Tuning a nanobody against a DsbD N-terminal domain protein

The target is the thiol:disulfide interchange protein DsbD N-terminal domain-containing protein from a Xanthomonadales bacterium.

Target sequence, possibly one domain of the protein: MTLYRTLITVLAALLAVSCARAEQPTLQFGQPQMQTTQALGGDEPLPEDEAFKVEALAMDTSHLLVRFTMPEGYYLYRDRTQFSLDPAKDTQISPEWPAAVAHHDEHFGPVAVYYGEIDVPLALAEASAEGENVLEVKLQGCKEDSVCYPPMRRRIAF

Starting nanobody, numbered sequentially along the chain: EVQLVESGGRLVRTGGSLRLSCAASGYTISLDVMGWFRQAPGKEREVVAAISGNGGWKWYADSVKGRFTISRDNAKNTVYLQMNSLKPEDTAVYYCARYRLSEGVTVGLNRVDYWGQGTQVTVSS

A model of the two together, with the target as the first chain:
């Protein structure tokens, strides 16, 4: 009795990588959070710190640049983003807002928004030459066709 | 490997003009905030000018306002410093730099993560 069966089974190796789904093949930014597969269908809104990244640099105590970074599918309201100093001073803050994109959403109707990465120069009139200052950034934005975040705050010592 | 390479530094007379170039290689600078710094003999390195990634924002130190112009050509991956009405006090090594942004910014000093090698500018009386 001679039974030669060549059974080549190659099906098990593909199932072992079932947790390695490429949720965000954009290769841009925000990639680590978007690779998490625990979100419902990959559409789960990001935590606010990951959805709206706020960074800054200072040239001197009266000239700053603030960078806002939103991953794909998120946008920032221009007219709901504000700057202030802590402690409060008789110092005007003059943002140089870049050109915004006209948008319509169900929350506020017609709005001016930013996508991706933007830089906002700030000039402080009569900036203090003494002591440490804290820039407070109030901002608001949304995930496209999903949820709008409540107003958020970030604090930047300079 | 990432490199910033300055060129164009030389000897010029007071009142003269000079253009510095900073060519980046190993990566694309189109999103970076770039700056020019200088260090005169016996002095600390100081910022001279900065420019945003799209070139829409420019900043100048008071000592050079109206005389120097920063610009960029992202297609050539290059940043420029046009220096006009040069004075002896402009004599320094000039450095190209890429800024580091952070969520915490301390007062006083510009945070830089890459420096060029420098190019010497000498302004004679």
């Amino acid at each position: 009795m001679t039974l030669y069966r060549t059974l080549i089974t190659v099906l098990a190796a593909l199932l072992a990588v079932s947790c390695a789904r490429a949720e965000q093949p954009t290769l841009q930014f925000g990639q680590p959070q978007m690779q998490t597969t625990q979100a419902l269908g990959g559409d789960e809104p990001l935590p606010e710190d990951e959805a709206f990244k706020v960074e800054a640099l200072a040239m001197d105590t009266s000239h700053l640049l603030v960078r806002f970074t939103m991953p794909e599918g998120y946008y920032l309201y221009r007219d709901r983003t504000q700057f202030s100093l802590d402690p409060a001073k008789d110092t005007q803050i003059s943002p140089e807002w870049p050109a915004a994109v006209a948008h319509h959403d169900e929350h506020f109707g017609p709005v001016a928004v930013y996508y991706g990465e933007i830089d906002v120069p700030l000039a402080l009139a009569e900036a203090s030459a003494e002591g440490e200052n804290v820039l407070e950034v109030k901002l608001q934005g949304c995930k496209e066709d999903s949820v709008c975040y409540p107003p958020m705050r970030r604090r930047i010592a300079f | 490997e990432v490199q910033l390479v300055e060129s164009g530094g030389r000897l010029v007379r007071t009142g003269g003009s000079l253009r510095l170039s900073c060519a980046a290689s190993g990566y694309t600078i189109s999103l970076d905030v770039m700056g020019w710094f200088r260090q005169a003999p016996g002095k600390e390195r100081e910022v001279v000018a900065a420019i945003s990634g799209n070139g829409g924002w420019k900043w100048y130190a008071d000592s050079v306002k109206g005389r120097f112009t920063i610009s960029r050509d992202n297609a050539k991956n290059t940043v420029y410093l046009q220096m006009n009405s040069l004075k002896p006090e402009d004599t320094a090594v000039y450095y190209c730099a890429r800024y580091r942004l952070s969520e915490g910014v301390t007062v006083g000093l510009n945070r830089v993560d890459y420096w060029g090698q420098g190019t010497q500018v000498t302004v004679s009386s």

Every structure and outcome here is a computed prediction, not an experimental measurement.

Q: Would ordering L31E+Y99W give me a better binder than the starting design?

A: No, it is predicted to be worse. In the starting design, L31 of CDR1 makes a backbone hydrogen bond to target R67, and Y99 of CDR3 rests on target L57 and M59. The variant cannot be placed reliably, so contacts do not reveal which mutation hurts. The starting design remains the incumbent, the best so far.

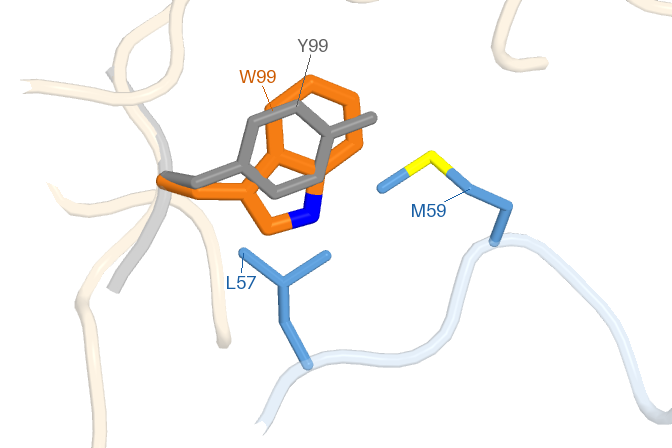
Y99W, overlaid on the earlier pose, with the old side chain gray, the new one orange and target L57 and M59 blue. In every panel, a dashed line is a polar contact in that particular model; the text follows the consensus of the predictions, so the two can differ.

Q: Would you expect V33W to help this binder engage the target?

A: No, it is expected to hinder engagement badly. V33 in CDR1 sits against target L57, and with tryptophan there, no dependable complex emerges. The large ring probably lacks room where valine fits.

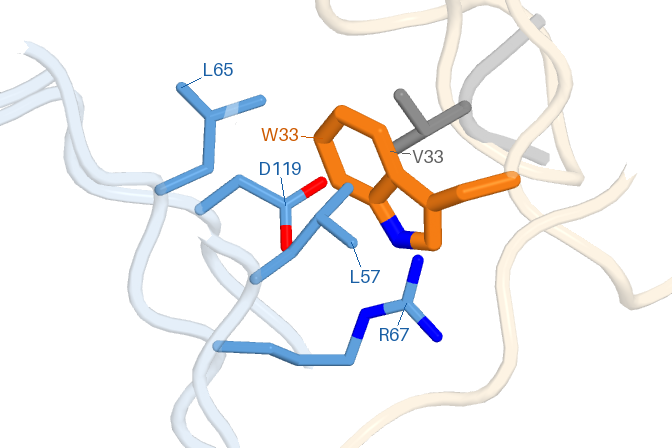
V33W with target L57, L65, R67 and D119.

Q: After Y99M+V105K, does the binder hold the target more or less avidly?

A: Far more avidly, by prediction, and this becomes the incumbent. In CDR3, M99 touches target L57 and M59 as tyrosine did, and K105 keeps valine's backbone hydrogen bond with target A157. Framework residue V47 gains contact with target M59, while binder L101 leaves target L57. Flexible methionine may fit the hydrophobic patch better than a rigid ring, but neither mutation can take the credit alone.

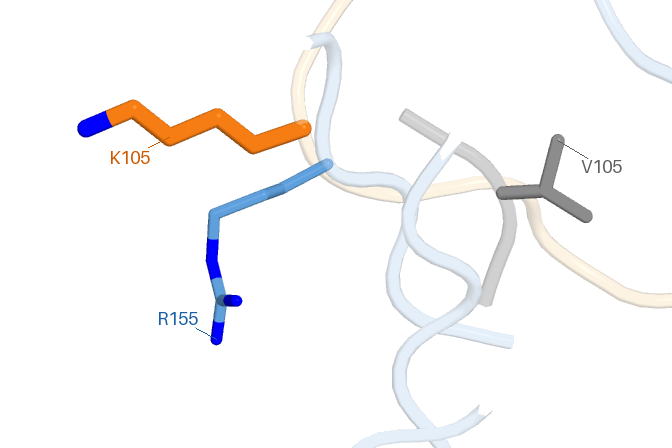
V105K near target R155, with the old binder overlaid on the new pose.

Q: If the M99V variant were made, would it lose grip on the target?

A: Yes, its modelled grip loosens. Methionine spans target L57 and M59, whereas valine touches only L57. Contacts further along CDR3 rearrange, and binder V33 loses target L57. The shorter, branched side chain seems to fill this space less well, so M99 stays.

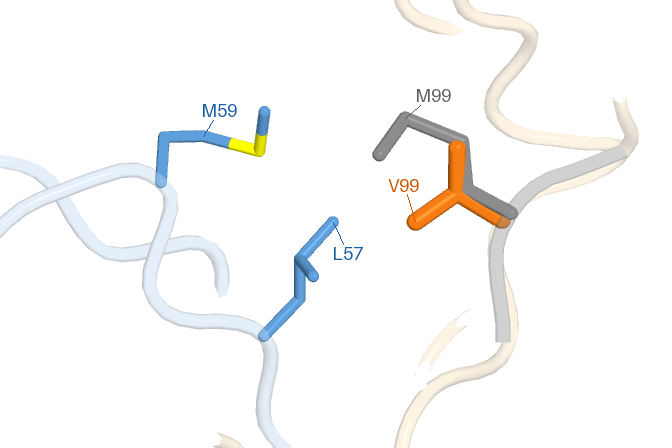
M99V with target L57 and M59.

Q: My colleague thinks W57F+L101V binds more poorly than the incumbent. Is that true?

A: Yes, much more poorly, according to the prediction. W57 in CDR2 covers target M59, L65 and P121, while L101 in CDR3 lies against target E55, A56 and R67. Shrinking both may sacrifice buried surface, though the variant has no trustworthy structure to confirm it.

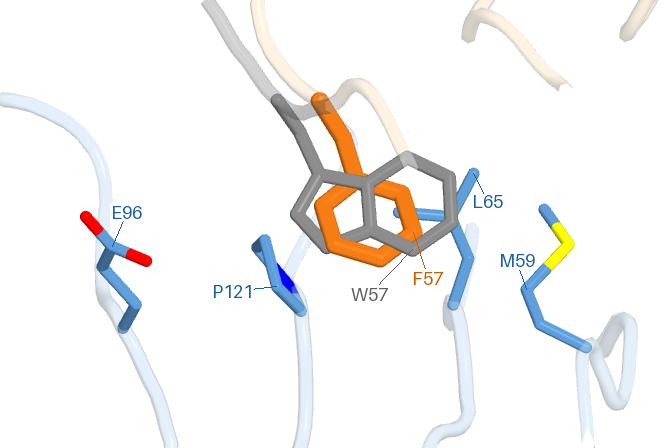
W57F with target M59, L65, E96 and P121.

Q: Would ordering S102T give me a better binder than I have now?

A: No, it is predicted to be about equivalent, and the incumbent stays. Either residue at this CDR3 position pairs its backbone with that of target A56, and binder L101 regains target L57 without evident benefit. A bond between backbones does not use the side chain, which may be why the extra methyl group matters so little.

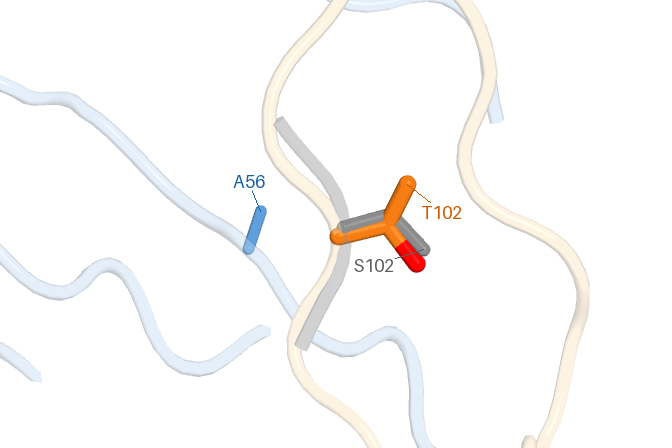
S102T beside target A56.

Q: Would you expect L101A+L109R to help the binder engage the target?

A: No, computed engagement is far worse. In the incumbent's CDR3, L101 meets target E55, A56 and R67, and L109 meets target A58 and D60. Alanine removes most of one side chain, and arginine makes the other long and charged. The variant's placement is too uncertain to divide the blame.

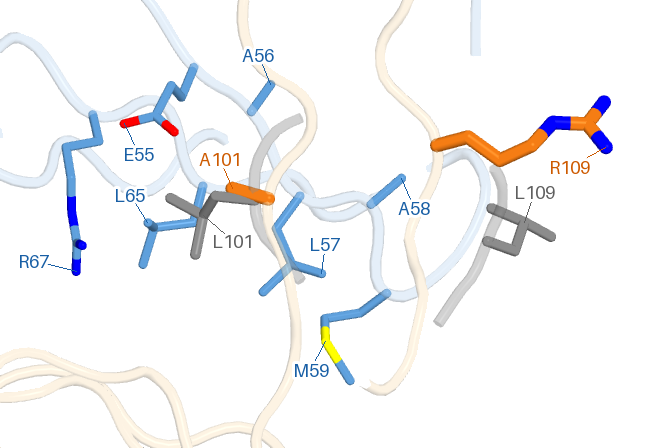
L101A+L109R overlaid on the earlier pose, with target E55 through M59, L65 and R67.

Q: After L101N+V107I, is binding more or less avid?

A: Much less avid, the prediction says. Binder V107, also in CDR3, nestles against target A56, L57 and I156 and shares a backbone hydrogen bond with target A157. Isoleucine adds bulk there, while asparagine makes binder position 101 polar. Either could spoil the fit, and no convincing binding arrangement is found.

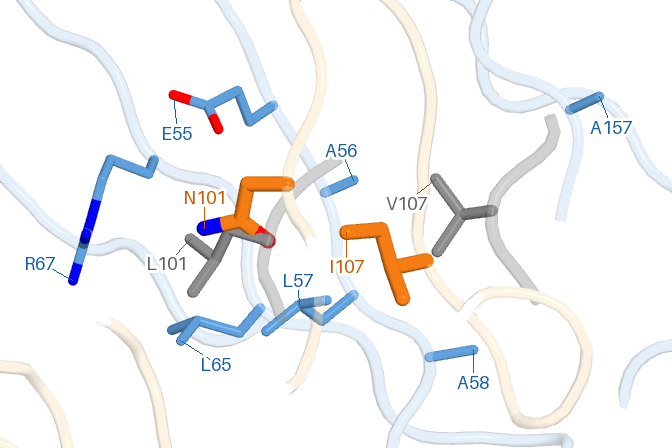
L101N+V107I with target E55 through A58, L65, R67 and A157.

Q: If R100K+L101V were made, would it lose grip?

A: Yes, its grip is expected to loosen. At binder position 100, arginine and lysine both only graze target A56 and L57. V101 keeps leucine's partners and adds target L57, so the contacts do not explain the decline. It is milder than with W57F+L101V, which hints that W57F did damage of its own.

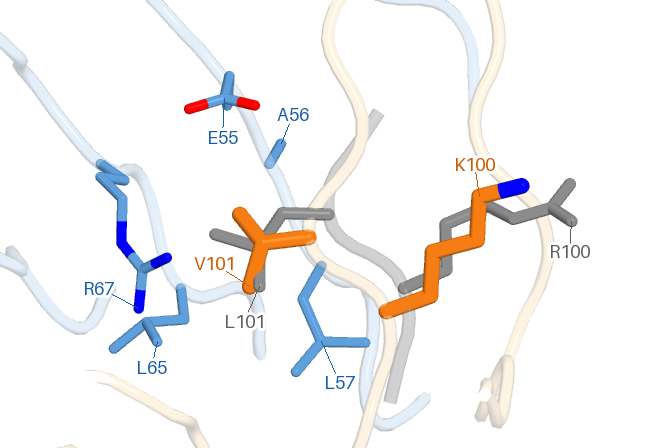
R100K+L101V with target E55, A56, L57, L65 and R67.

Q: A colleague suspects that K105V+T106V binds more poorly than the incumbent. Do you agree?

A: No, it is predicted to bind more strongly, and it becomes the incumbent. In CDR3, T106 only brushed target A157, but V106 settles against target A56, I156 and F158 and pairs its backbone with target A58. Binder position 105, a valine again, gives up its bond to target A157 and has no lasting contact.

Elsewhere, binder W59 gains a hydrogen bond to target D60, and binder L101 and R111 reach target L57 as binder V33 leaves it. Binder V107 loses target A56 and I156. Trading threonine's hydroxyl for a methyl plausibly suits the nonpolar surface, although T106V is not tested alone.

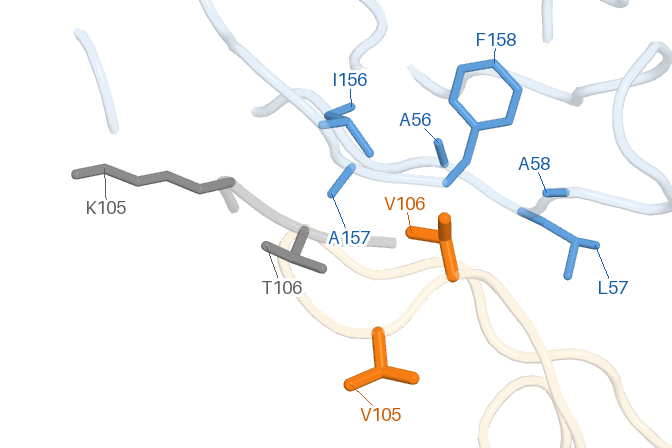
K105V+T106V with target A56 through A58 and I156 through F158, the old binder overlaid on the new pose.

Q: Would ordering S102W give me a better binder?

A: No, a worse one is predicted. The backbone hydrogen bond with target A56 survives, so the contacts offer no clear cause. Since threonine was tolerated, the trouble may be tryptophan's bulk, which earns no new contact.

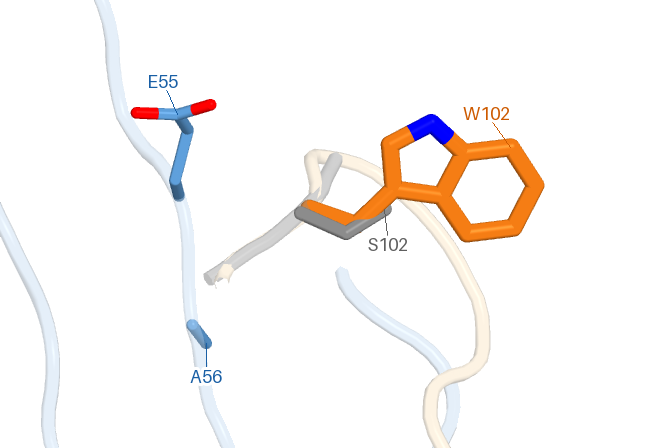
S102W beside target E55 and A56.

Q: Would you expect R100L+L101Y to help engagement?

A: No, modelled engagement suffers greatly. Binder L100 skims target A56 and L57, as arginine did. Y101 retains leucine's contacts with target E55, A56, L57, L65 and R67 and adds a hydrogen bond to target D119. Other contacts appear too, but binder R111 loses target L57 and its hydrogen bonds to the backbone of target A58 and M59. That loss may outweigh the gains, whichever mutation causes it.

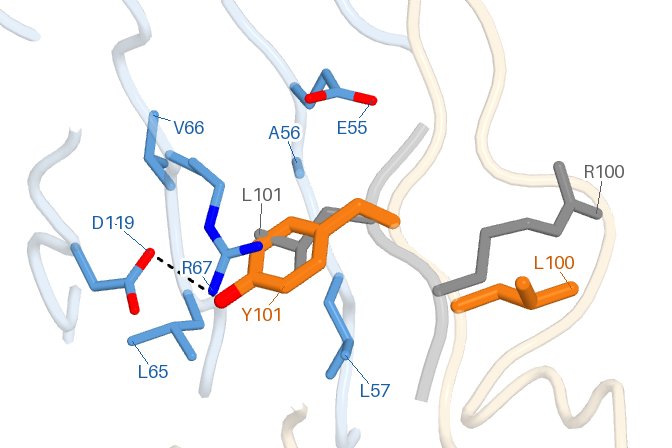
R100L+L101Y with target E55 through L57, L65 through R67, and D119.

Q: After W59E+R111W, does the binder bind more or less avidly?

A: Far less avidly, by prediction, with no credible complex. W59 in CDR2 lies against target M59, D60 and H63 and hydrogen-bonds to D60, so glutamate would put one negative charge near another. Tryptophan is also unlikely to reproduce the bonds from R111 in CDR3 to the backbone of target A58 and M59. Either mutation could account for the drop.

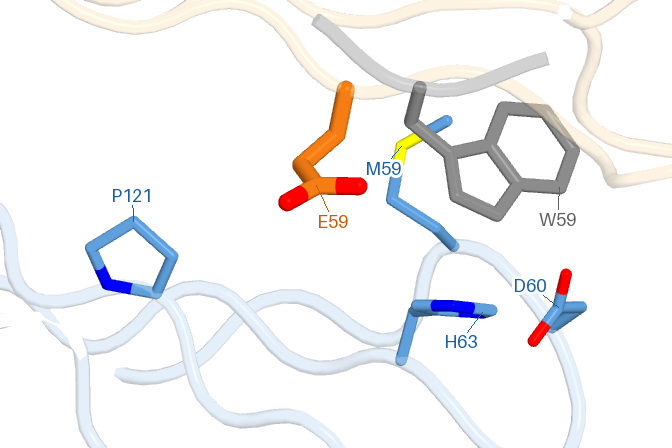
W59E with target M59, D60, H63 and P121.

Q: If the G53S variant were made, would it lose grip?

A: No, its predicted grip tightens, making it the incumbent. G53 in CDR2 has no persistent target contact, and serine only just reaches target R67. The clearer change is in CDR1, where D32 forms a salt bridge with target R67, while also coming near the like-charged target E117. Serine may help indirectly, by steadying the loops in a shape that allows the bridge.

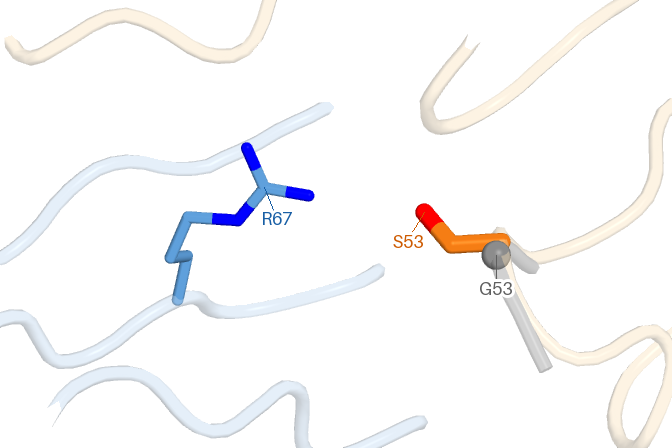
G53S near target R67.

Q: Is it true, as my colleague thinks, that R100P binds more poorly than the incumbent?

A: Yes, the prediction sides with your colleague. Proline, like arginine, scarcely meets target A56 and L57. Contacts shift elsewhere: despite some gains, binder V33 loses target L65, and binder W59 loses its hydrogen bond to target D60. Proline's constrained backbone may reshape CDR3 and alter how the binder sits, so R100 stays.

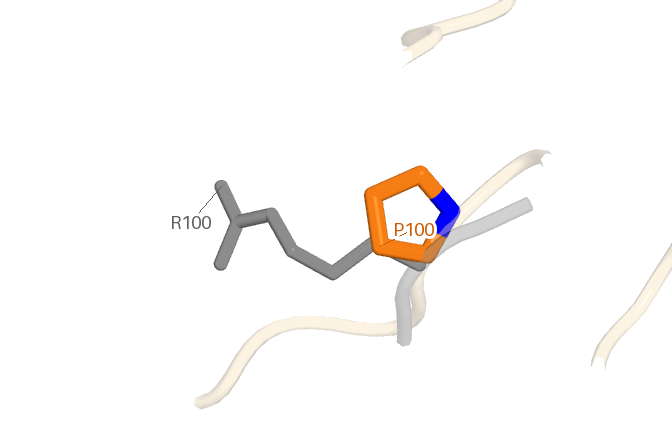
R100P, with no target residue close enough to be drawn.

The best design overall carries G53S+Y99M+T106V. It is predicted to be far better than the start, and its interface is modelled with confidence.

Final sequence: EVQLVESGGRLVRTGGSLRLSCAASGYTISLDVMGWFRQAPGKEREVVAAISSNGGWKWYADSVKGRFTISRDNAKNTVYLQMNSLKPEDTAVYYCARMRLSEGVVVGLNRVDYWGQGTQVTVSS

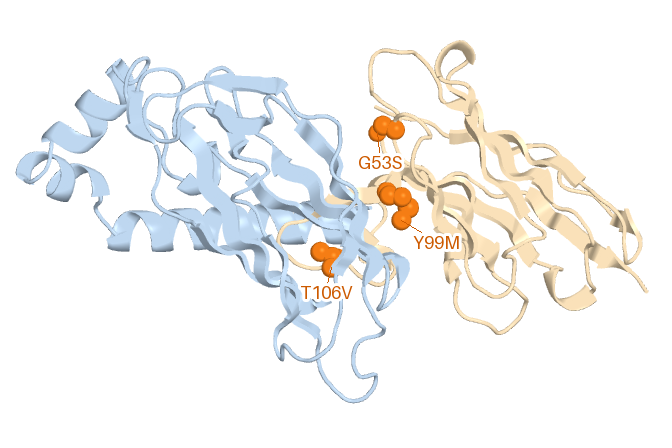
The final complex, with the target pale blue, the binder pale orange and the side chains that differ from the start as orange spheres.

What does this target want from a binder? The predictions favor hydrophobic cover for its strands. Binder V47, A50, W57 and W59 surround target M59, binder V33 meets target L65, and a flexible M99 rests on target L57. They favor leucine at binder position 101, although its replacements were only tried alongside other mutations, and a nonpolar V106 against target A56, I156 and F158.

They also favor polar anchors around that patch. Binder S102 and V106 pair with the target backbone at A56 and A58, and binder R111 bonds to it at A58 and M59. Binder W59 bonds to target D60, and with serine at binder position 53, the acidic D32 bridges to target R67.

The predictions argue against tryptophan at binder position 33 or 102, valine at 99 and proline at 100. Paired mutations also suggest caution about shrinking binder W57, making W59 acidic or disturbing the hydrogen bonds of R111.